# Mutating a minibinder against a DUF4406 protein

The target is a DUF4406 domain-containing protein from Eubacteriales.

Target sequence: MNKLIYVCSPYRGDIETNAKNAREYCRRIVAEGNIPIAPHLLFPQFMDDNIDAERERAMEMNLEIMRHSDEVRVFGGQISIGMWQEMKAAKELGVPVVQEGNK

Starting 88-residue minibinder: SIRYKAFILSINGLKLEEHSPEGLLEMLKEVAKKFPEVSEETEKVYEKVKEKLSKGDEGIEEALDDYMDFLQKLRKKGYDVENSVEVE

Structure prediction before any mutation:
Amino acid sequence: MNKLIYVCSPYRGDIETNAKNAREYCRRIVAEGNIPIAPHLLFPQFMDDNIDAERERAMEMNLEIMRHSDEVRVFGGQISIGMWQEMKAAKELGVPVVQEGNK
Amino acid sequence: SIRYKAFILSINGLKLEEHSPEGLLEMLKEVAKKFPEVSEETEKVYEKVKEKLSKGDEGIEEALDDYMDFLQKLRKKGYDVENSVEVE
């Protein structure tokens, strides 16, 4: 029922596959009647993670989006450094973290 | 509660895989051996992780937090770090 779901999933590494998977996760959230937000599908289009100031700013923007989210949903069955940091931030913000199984 | 299946790590061509939280200690030993320039820092992280794992299941998240923080520090120093923690 129109909950805002922060999509926590792999990005770094095989970016093409990870982005494709993230889009599929977003489709699942839409299908259940909720609203996905996946900053790692958006911010890399116009921000460069290799520039320290831009990486730090993107992290701040991710946190602000997460703060307004009803839930952080973790996909993929694998947890990266970045995903771990997002899960930790969600706990600190009091945003529920839900692990989605790969089944 | 998260169940941890595997801990996979790649640093500048060193590739490691373990299947228990205690395996983080073996990974950190190997990192200290392979990269002497960070061995003192790695050994400090080893002791922190060991202490937290001694708490049993309650300490696993704290141990992973130290582990992940360490990996991020290596990445900031220019190491090519990739990791995966496989969960159920």
């Amino acid at each position: 029922m129109n909950k805002l779901i922060y999509v926590c999933s792999p990005y770094r590494g095989d970016i093409e596959t990870n982005a494709k998977n993230a889009r599929e996760y977003c489709r699942r959230i839409v299908a259940e009647g909720n609203i996905p937000i996946a900053p790692h599908l958006l911010f890399p289009q116009f921000m460069d993670d290799n520039i320290d100031a831009e990486r730090e700013r993107a992290m701040e923007m991710n946190l602000e989006i997460m703060r307004h989210s009803d839930e952080v949903r973790v996909f993929g069955g694998q947890i990266s450094i970045g995903m771990w940091q997002e899960m930790k931030a969600a706990k600190e913000l009091g945003v529920p973290v839900v692990q989605e199984g790969n089944k | 509660s998260i169940r941890y299946k595997a801990f996979i790590l790649s640093i500048n061509g060193l590739k490691l895989e373990e299947h228990s939280p205690e395996g983080l200690l073996e990974m950190l030993k190997e990192v200290a051996k392979k990269f002497p320039e960070v061995s003192e820092e790695t050994e400090k992280v080893y002791e922190k992780v060991k202490e937290k794992l001694s708490k049993g299941d309650e300490g696993i998240e704290e141990a992973l937090d130290d582990y992940m923080d360490f990996l991020q520090k290596l990445r900031k120093k220019g190491y090519d770090v990739e990791n995966s923690v496989e969960v159920e």

The target's site joins an exposed strand (Q78 to S80) to a helix carrying I81, W84, Q85, K88 and K91, with R12 on a nearby loop. The binder faces it with helix 3 and strand 3.

All structures and changes in binding here come from computation, not experiment. Mutations are always in the binder, and each mutant is compared with the current lead, initially the starting design.

## E61P/L64Q/M68L/R75F

What happens when these positions along helix 3 change together?

Prediction: Affinity falls sharply. No reliable pose emerges, so new contacts cannot be read. Proline may distort the helix and cannot keep E61's salt bridge to target K91, while glutamine puts a polar group where L64 meets target W84.

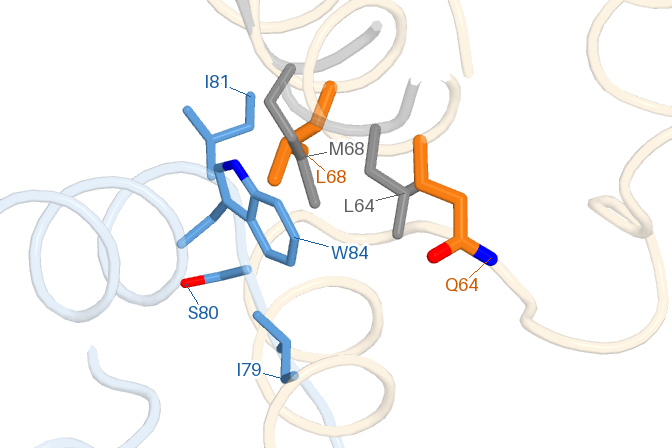
M68L and L64Q overlaid on the earlier pose near target I81 and W84, with old side chains gray, new ones orange and target residues blue. Only one of the repeated predictions is pictured each time, with dashes for its possible hydrogen bonds; a bond that most other predictions lack is treated as absent in the text.

## Y4R/L64I/E82Q/E88L

How does a mutant spanning helix 3 and strands 1 and 3 fare?

Prediction: Affinity decreases greatly. I64 still meets target W84, but neutral Q82 loses the salt bridge to target R12, and R4 makes no lasting contact. Binder V87 also stops packing against the target. Any of these losses could contribute.

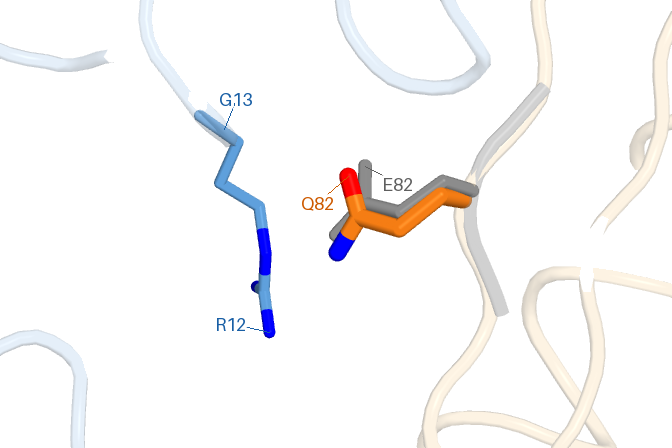
E82Q beside target R12 and G13.

## M68F/Q72Y

What do aromatic rings on neighboring turns of helix 3 do?

Prediction: Affinity increases, and this mutant becomes the current lead. F68 keeps methionine's contacts with target I81 and W84 and extends to I79 and S80. Y72 retains target I81 and adds Q85. The rings probably cover this largely nonpolar patch better, though their separate shares are unknown.

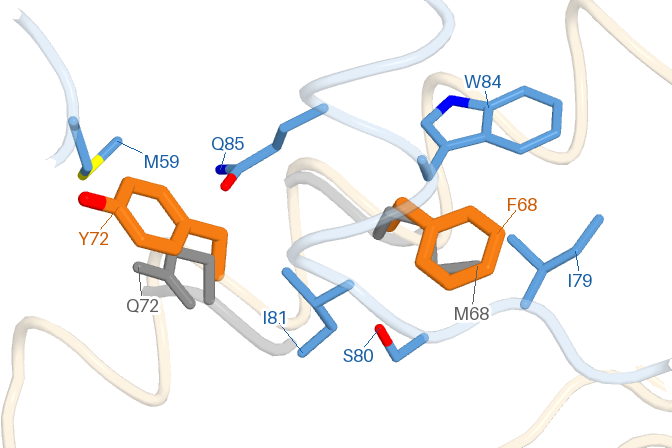
M68F and Q72Y around target I81, W84 and Q85.

## I2L/E61R/L64E/L71F

What follows from altering helix 3's charges alongside two hydrophobic swaps?

Prediction: There is a steep fall in affinity. R61 turns a salt bridge with target K91 into a pairing of like charges, and E64 sets a carboxylate against target W84. F71 only grazes target I81. These changes appear to outweigh L2's firmer contact with target Q99.

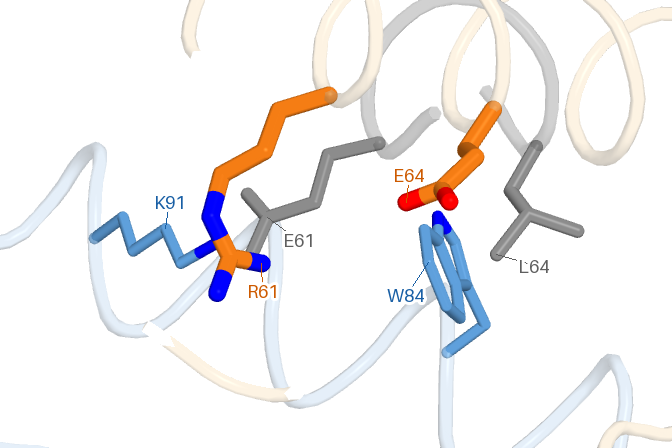
E61R and L64E near target W84 and K91.

## A6N/S20E/D57E/N83A

What comes of shortening a strand 3 side chain amid three scattered mutations?

Prediction: Affinity rises, making this the current lead, with M68F/Q72Y retained. Only position 83 touches the target: alanine gives up a hydrogen bond to the backbone of target I81 but still packs against that residue. Binder R75 and V81 now reach it too, and Y4 meets target W84. A smaller residue may allow closer seating, although the other mutations could matter.

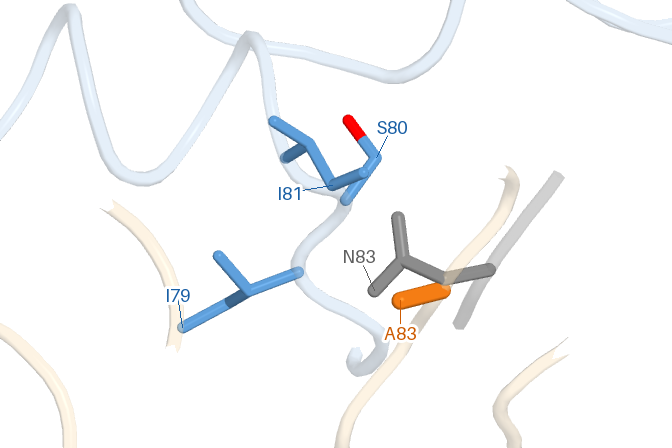
N83A beside target I79, S80 and I81.

## F68H/E82M/V85I/E86I

How does histidine in helix 3 combine with a more hydrophobic strand 3?

Prediction: Affinity decreases. H68 still contacts target I81 and W84, but its polar ring may suit them less. M82 touches target R12 without a salt bridge, and I86 only brushes target Q78. I85 preserves backbone pairing with target I79.

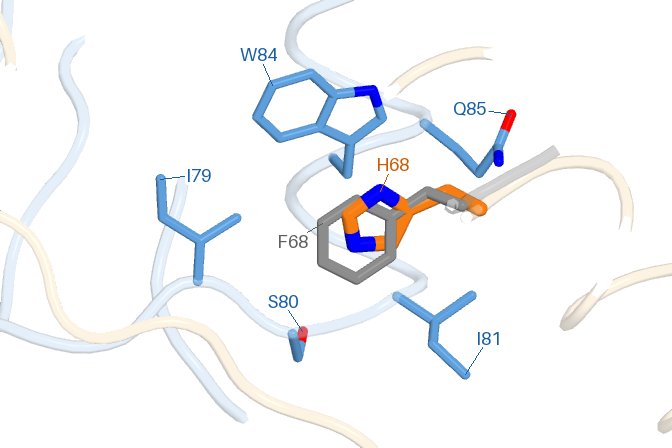
F68H near target I81 and W84.

## E82Y/A83V/V85M/V87T

What if all the mutations lie in strand 3?

Prediction: Affinity drops a long way. M85 adds packing on target I79 and W84, and T87 hydrogen-bonds to target Q99. However, Y82 loses target R12, and binder L71, R75 and V81 all leave target I81, perhaps displaced by the bulkier V83.

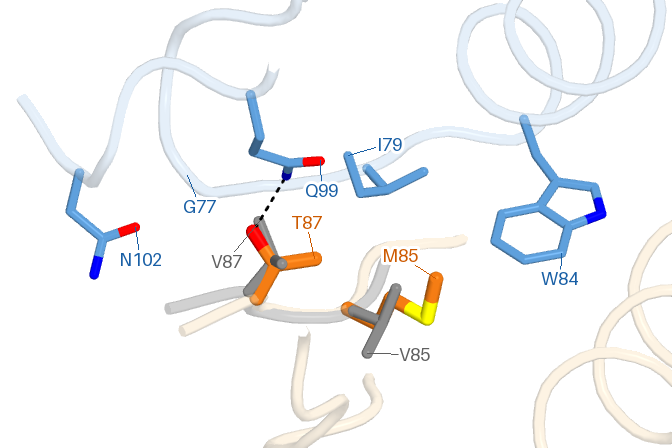
V87T and V85M near target G77, I79, W84 and Q99.

## Y4S/A83D

What is the effect of serine in strand 1 and aspartate in strand 3?

Prediction: A large decrease in affinity follows. S4 lacks tyrosine's contact with target W84. D83 hydrogen-bonds to the backbone of target I81, but partly burying a charge there may cost more than the bond returns.

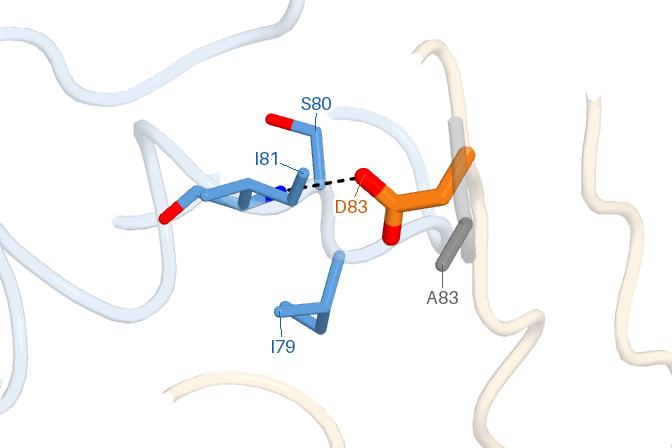
A83D beside target S80 and I81.

## V31I/R75Q

How does removing a positive charge from helix 3, with a conservative swap in helix 1, play out?

Prediction: Affinity is essentially unchanged, so the current lead stays. Q75 keeps contact with target I81 while shedding both the packing and the like-charge pairing with target R12, effects that may cancel. Position 31 stays off the interface.

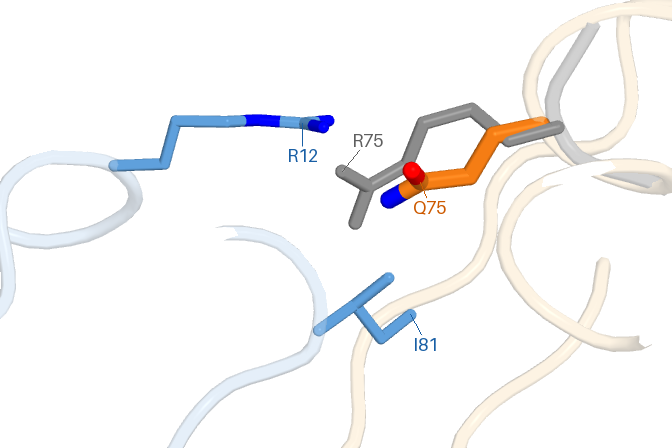
R75Q near target R12 and I81.

## R75L/A83L

What does leucine do at both positions?

Prediction: Affinity falls substantially. L75 loses arginine's contacts with target R12 and I81. L83 still touches target I81, but its bulk may shift the binder, which would fit the loss of the Y4 contact with target W84 and the E61 bridge to target K91.

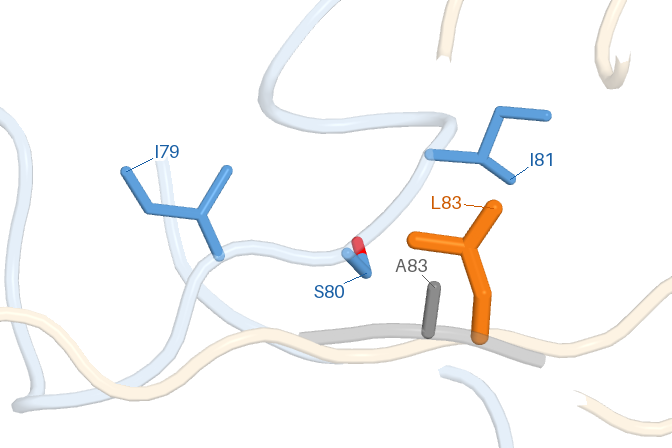
A83L beside target I79, S80 and I81.

## R75Q/K76R

What happens with glutamine and arginine side by side in helix 3?

Prediction: Affinity holds about level, and neither mutation is kept. Q75 again retains target I81. R76 forms a new salt bridge with target E56, possibly too exposed to water to add much.

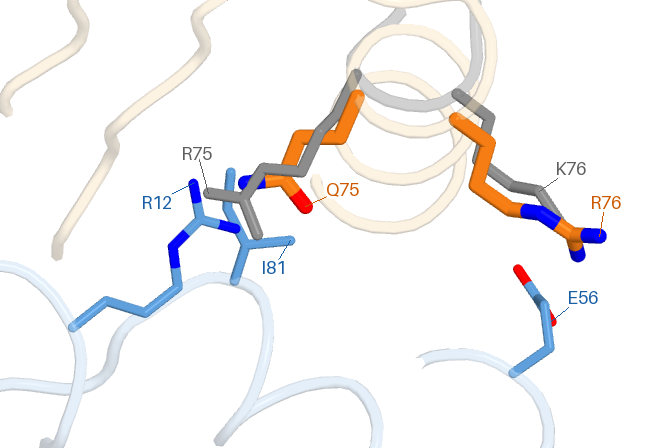
R75Q and K76R near target R12, E56 and I81.

## A83N/S84Q

How does restoring asparagine in strand 3 work alongside a neighboring glutamine?

Prediction: Affinity falls. N83 regains the hydrogen bond to the backbone of target I81 but lacks alanine's packing, while Q84, like serine, only skims the target strand. This fits a preference for alanine at 83 without isolating it.

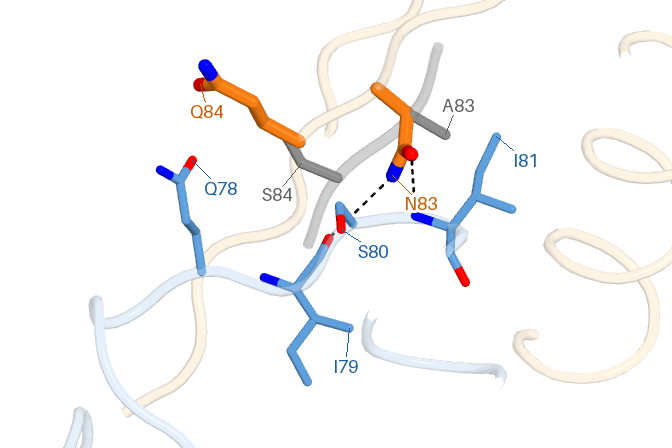
A83N and S84Q along target Q78 to I81.

## D69F/E86R

What results from replacing an acid in both helix 3 and strand 3?

Prediction: Affinity barely moves, leaving the current lead in place. F69 loses the hydrogen bond to target Q85 and the salt bridge to target K88, and R86 only grazes target Q78. Those contacts may be dispensable, or offset by binder V85's new packing on target I79.

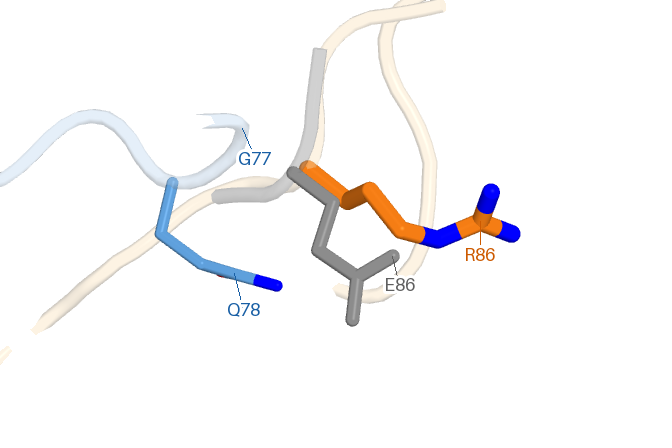
E86R beside target G77 and Q78.

## E82S/S84F

What if one strand 3 side chain shrinks while another grows?

Prediction: Affinity decreases steeply. The complex has no dependable pose, so explanations are tentative. Serine cannot form a salt bridge with target R12, and phenylalanine might crowd the target strand that S84 lightly touches.

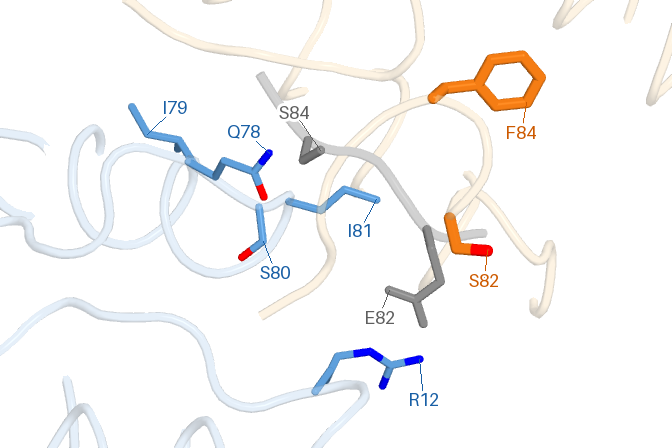
S84F and E82S overlaid on the earlier pose near target R12 and Q78 to I81.

## F68W/V85F

How do larger side chains in helix 3 and strand 3 fare together?

Prediction: The fall in affinity is large. W68 adds contact with target S80, and F85 with target I79 and W84, but binder Y4 and E86 lose their packing. Both rings reach for target W84 and may overfill the space around it.

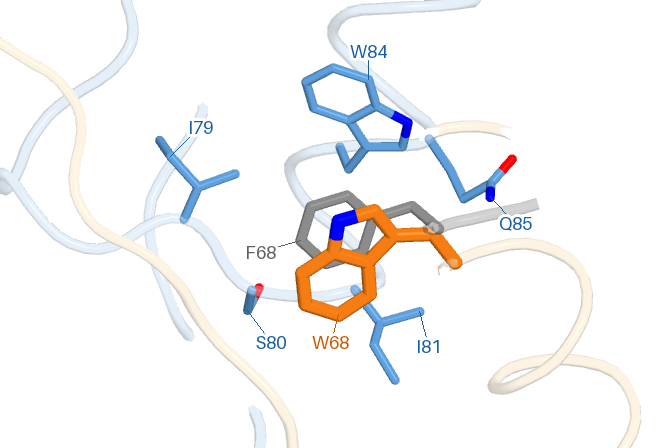
F68W near target S80, I81 and W84.

## F68L/V87Y

What comes of removing a ring from helix 3 and adding one to strand 3?

Prediction: Affinity stays much the same, and the current lead stands. L68 keeps target W84 but loses I81. Y87 spreads across more of the target and hydrogen-bonds to the backbone of its V74 and E100. A gain at one position may balance a loss at the other.

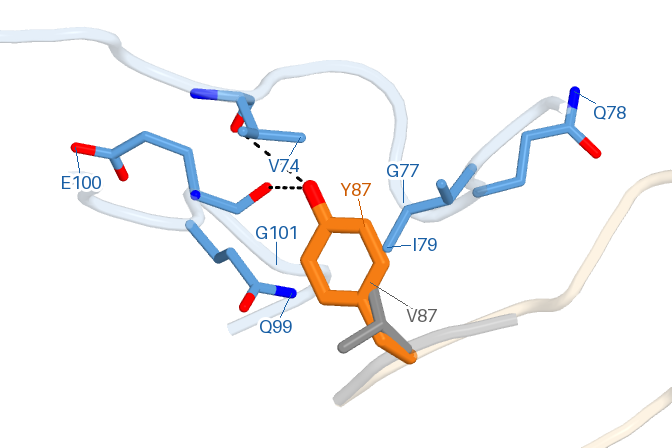
V87Y among target V74, G77, I79, Q99 and E100.

## R75N/V81Q/E82L/S84D

What follows from changing polarity across helix 3 and strand 3?

Prediction: Affinity falls markedly. No trustworthy pose is available to explain it. Plausibly, Q81 suits the hydrophobic target I81 less than valine does, and L82 cannot pair with the charge of target R12.

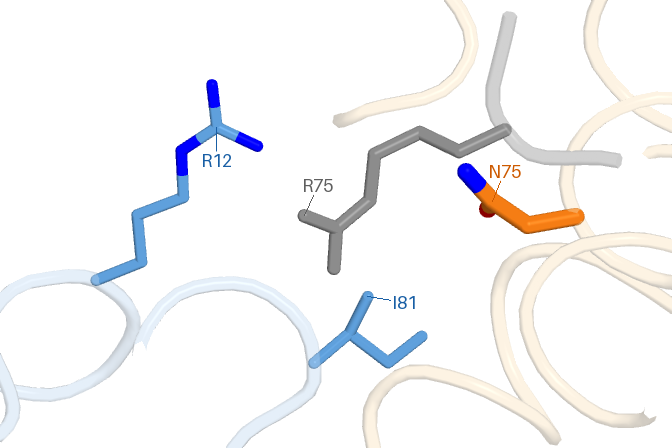
R75N near target R12 and I81.

## L64F/D69Y/Y72L/R75Q

How does redistributing aromatic rings along helix 3 turn out?

Prediction: Affinity decreases. F64 makes only slight contact with target W84, while Y69 trades polar bonds with target Q85 and K88 for packing on W84. L72 keeps tyrosine's partners with less surface. R75Q appears in two neutral mutants, so the other mutations are likelier causes.

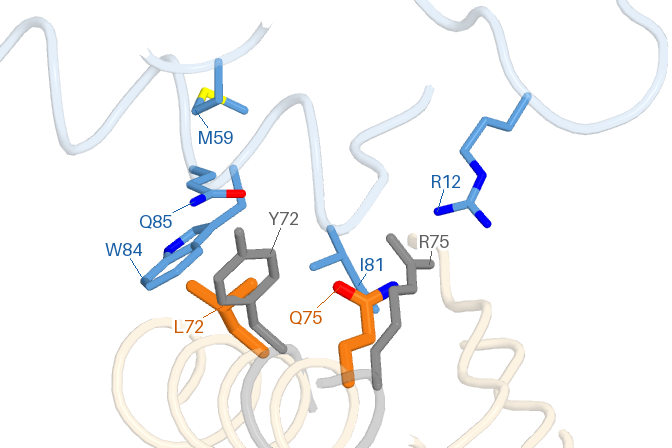
Y72L and R75Q near target R12, I81 and Q85.

## F68Y/V87L

What do an added hydroxyl in helix 3 and a longer side chain in strand 3 do?

Prediction: Affinity goes down. Y68 gains a hydrogen bond to the backbone of target I79, and L87 keeps valine's contacts, so the contacts do not explain the decrease. Stripping water from the hydroxyl is one possible cost.

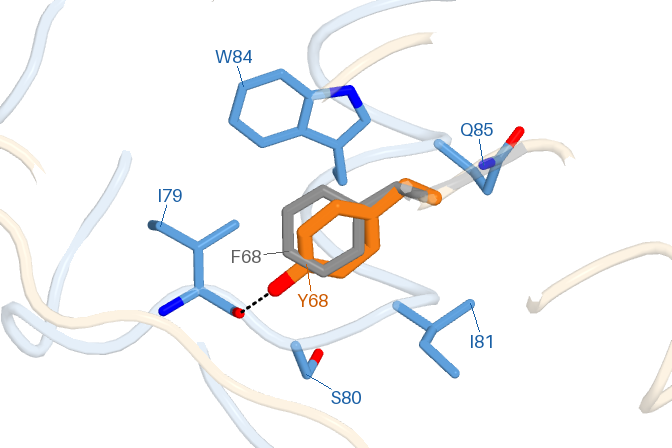
F68Y near target I79, S80, I81 and W84.

## The resulting design

The best design combines M68F/Q72Y with A6N/S20E/D57E/N83A. Its predicted affinity is far above that of the starting design, and its interface is modelled with confidence.

Final sequence: SIRYKNFILSINGLKLEEHEPEGLLEMLKEVAKKFPEVSEETEKVYEKVKEKLSKGEEGIEEALDDYFDFLYKLRKKGYDVEASVEVE

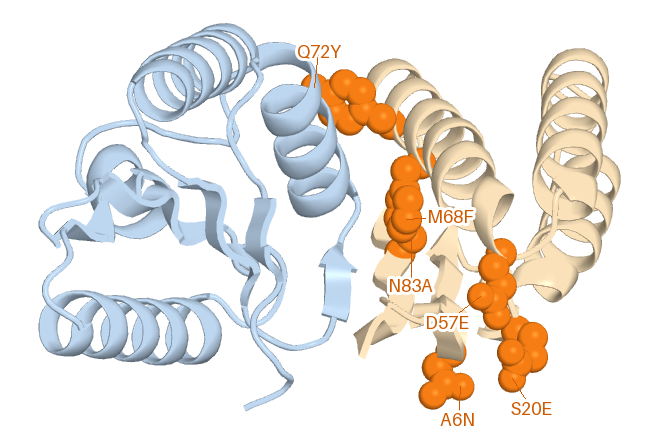
The final complex, with the target pale blue, the binder pale orange and side chains that differ from the start as orange spheres.

## What this target wants

The predictions favor close, largely nonpolar packing around target I81 and W84. Binder F68 contacts both, Y4 and L64 meet W84, and L71, Y72, V81 and A83 surround I81. Phenylalanine at 68, tyrosine at 72 and a small residue at 83 are the best-supported choices, though none is tested alone.

They also favor keeping the strand pairing, in which binder V85 and V87 make backbone hydrogen bonds to target I79 and G77. Acids at binder 61 and 82 complement target K91 and R12, and every mutant replacing either has lower predicted affinity, always in company with other mutations.

Binder positions 69 and 86 look more tolerant, and 75 accepts glutamine. The predictions argue against bulk or charge at 83, polar residues at 64, and oversized rings at 68 and 85 together. An extra hydrogen bond or salt bridge does not by itself mean higher predicted affinity.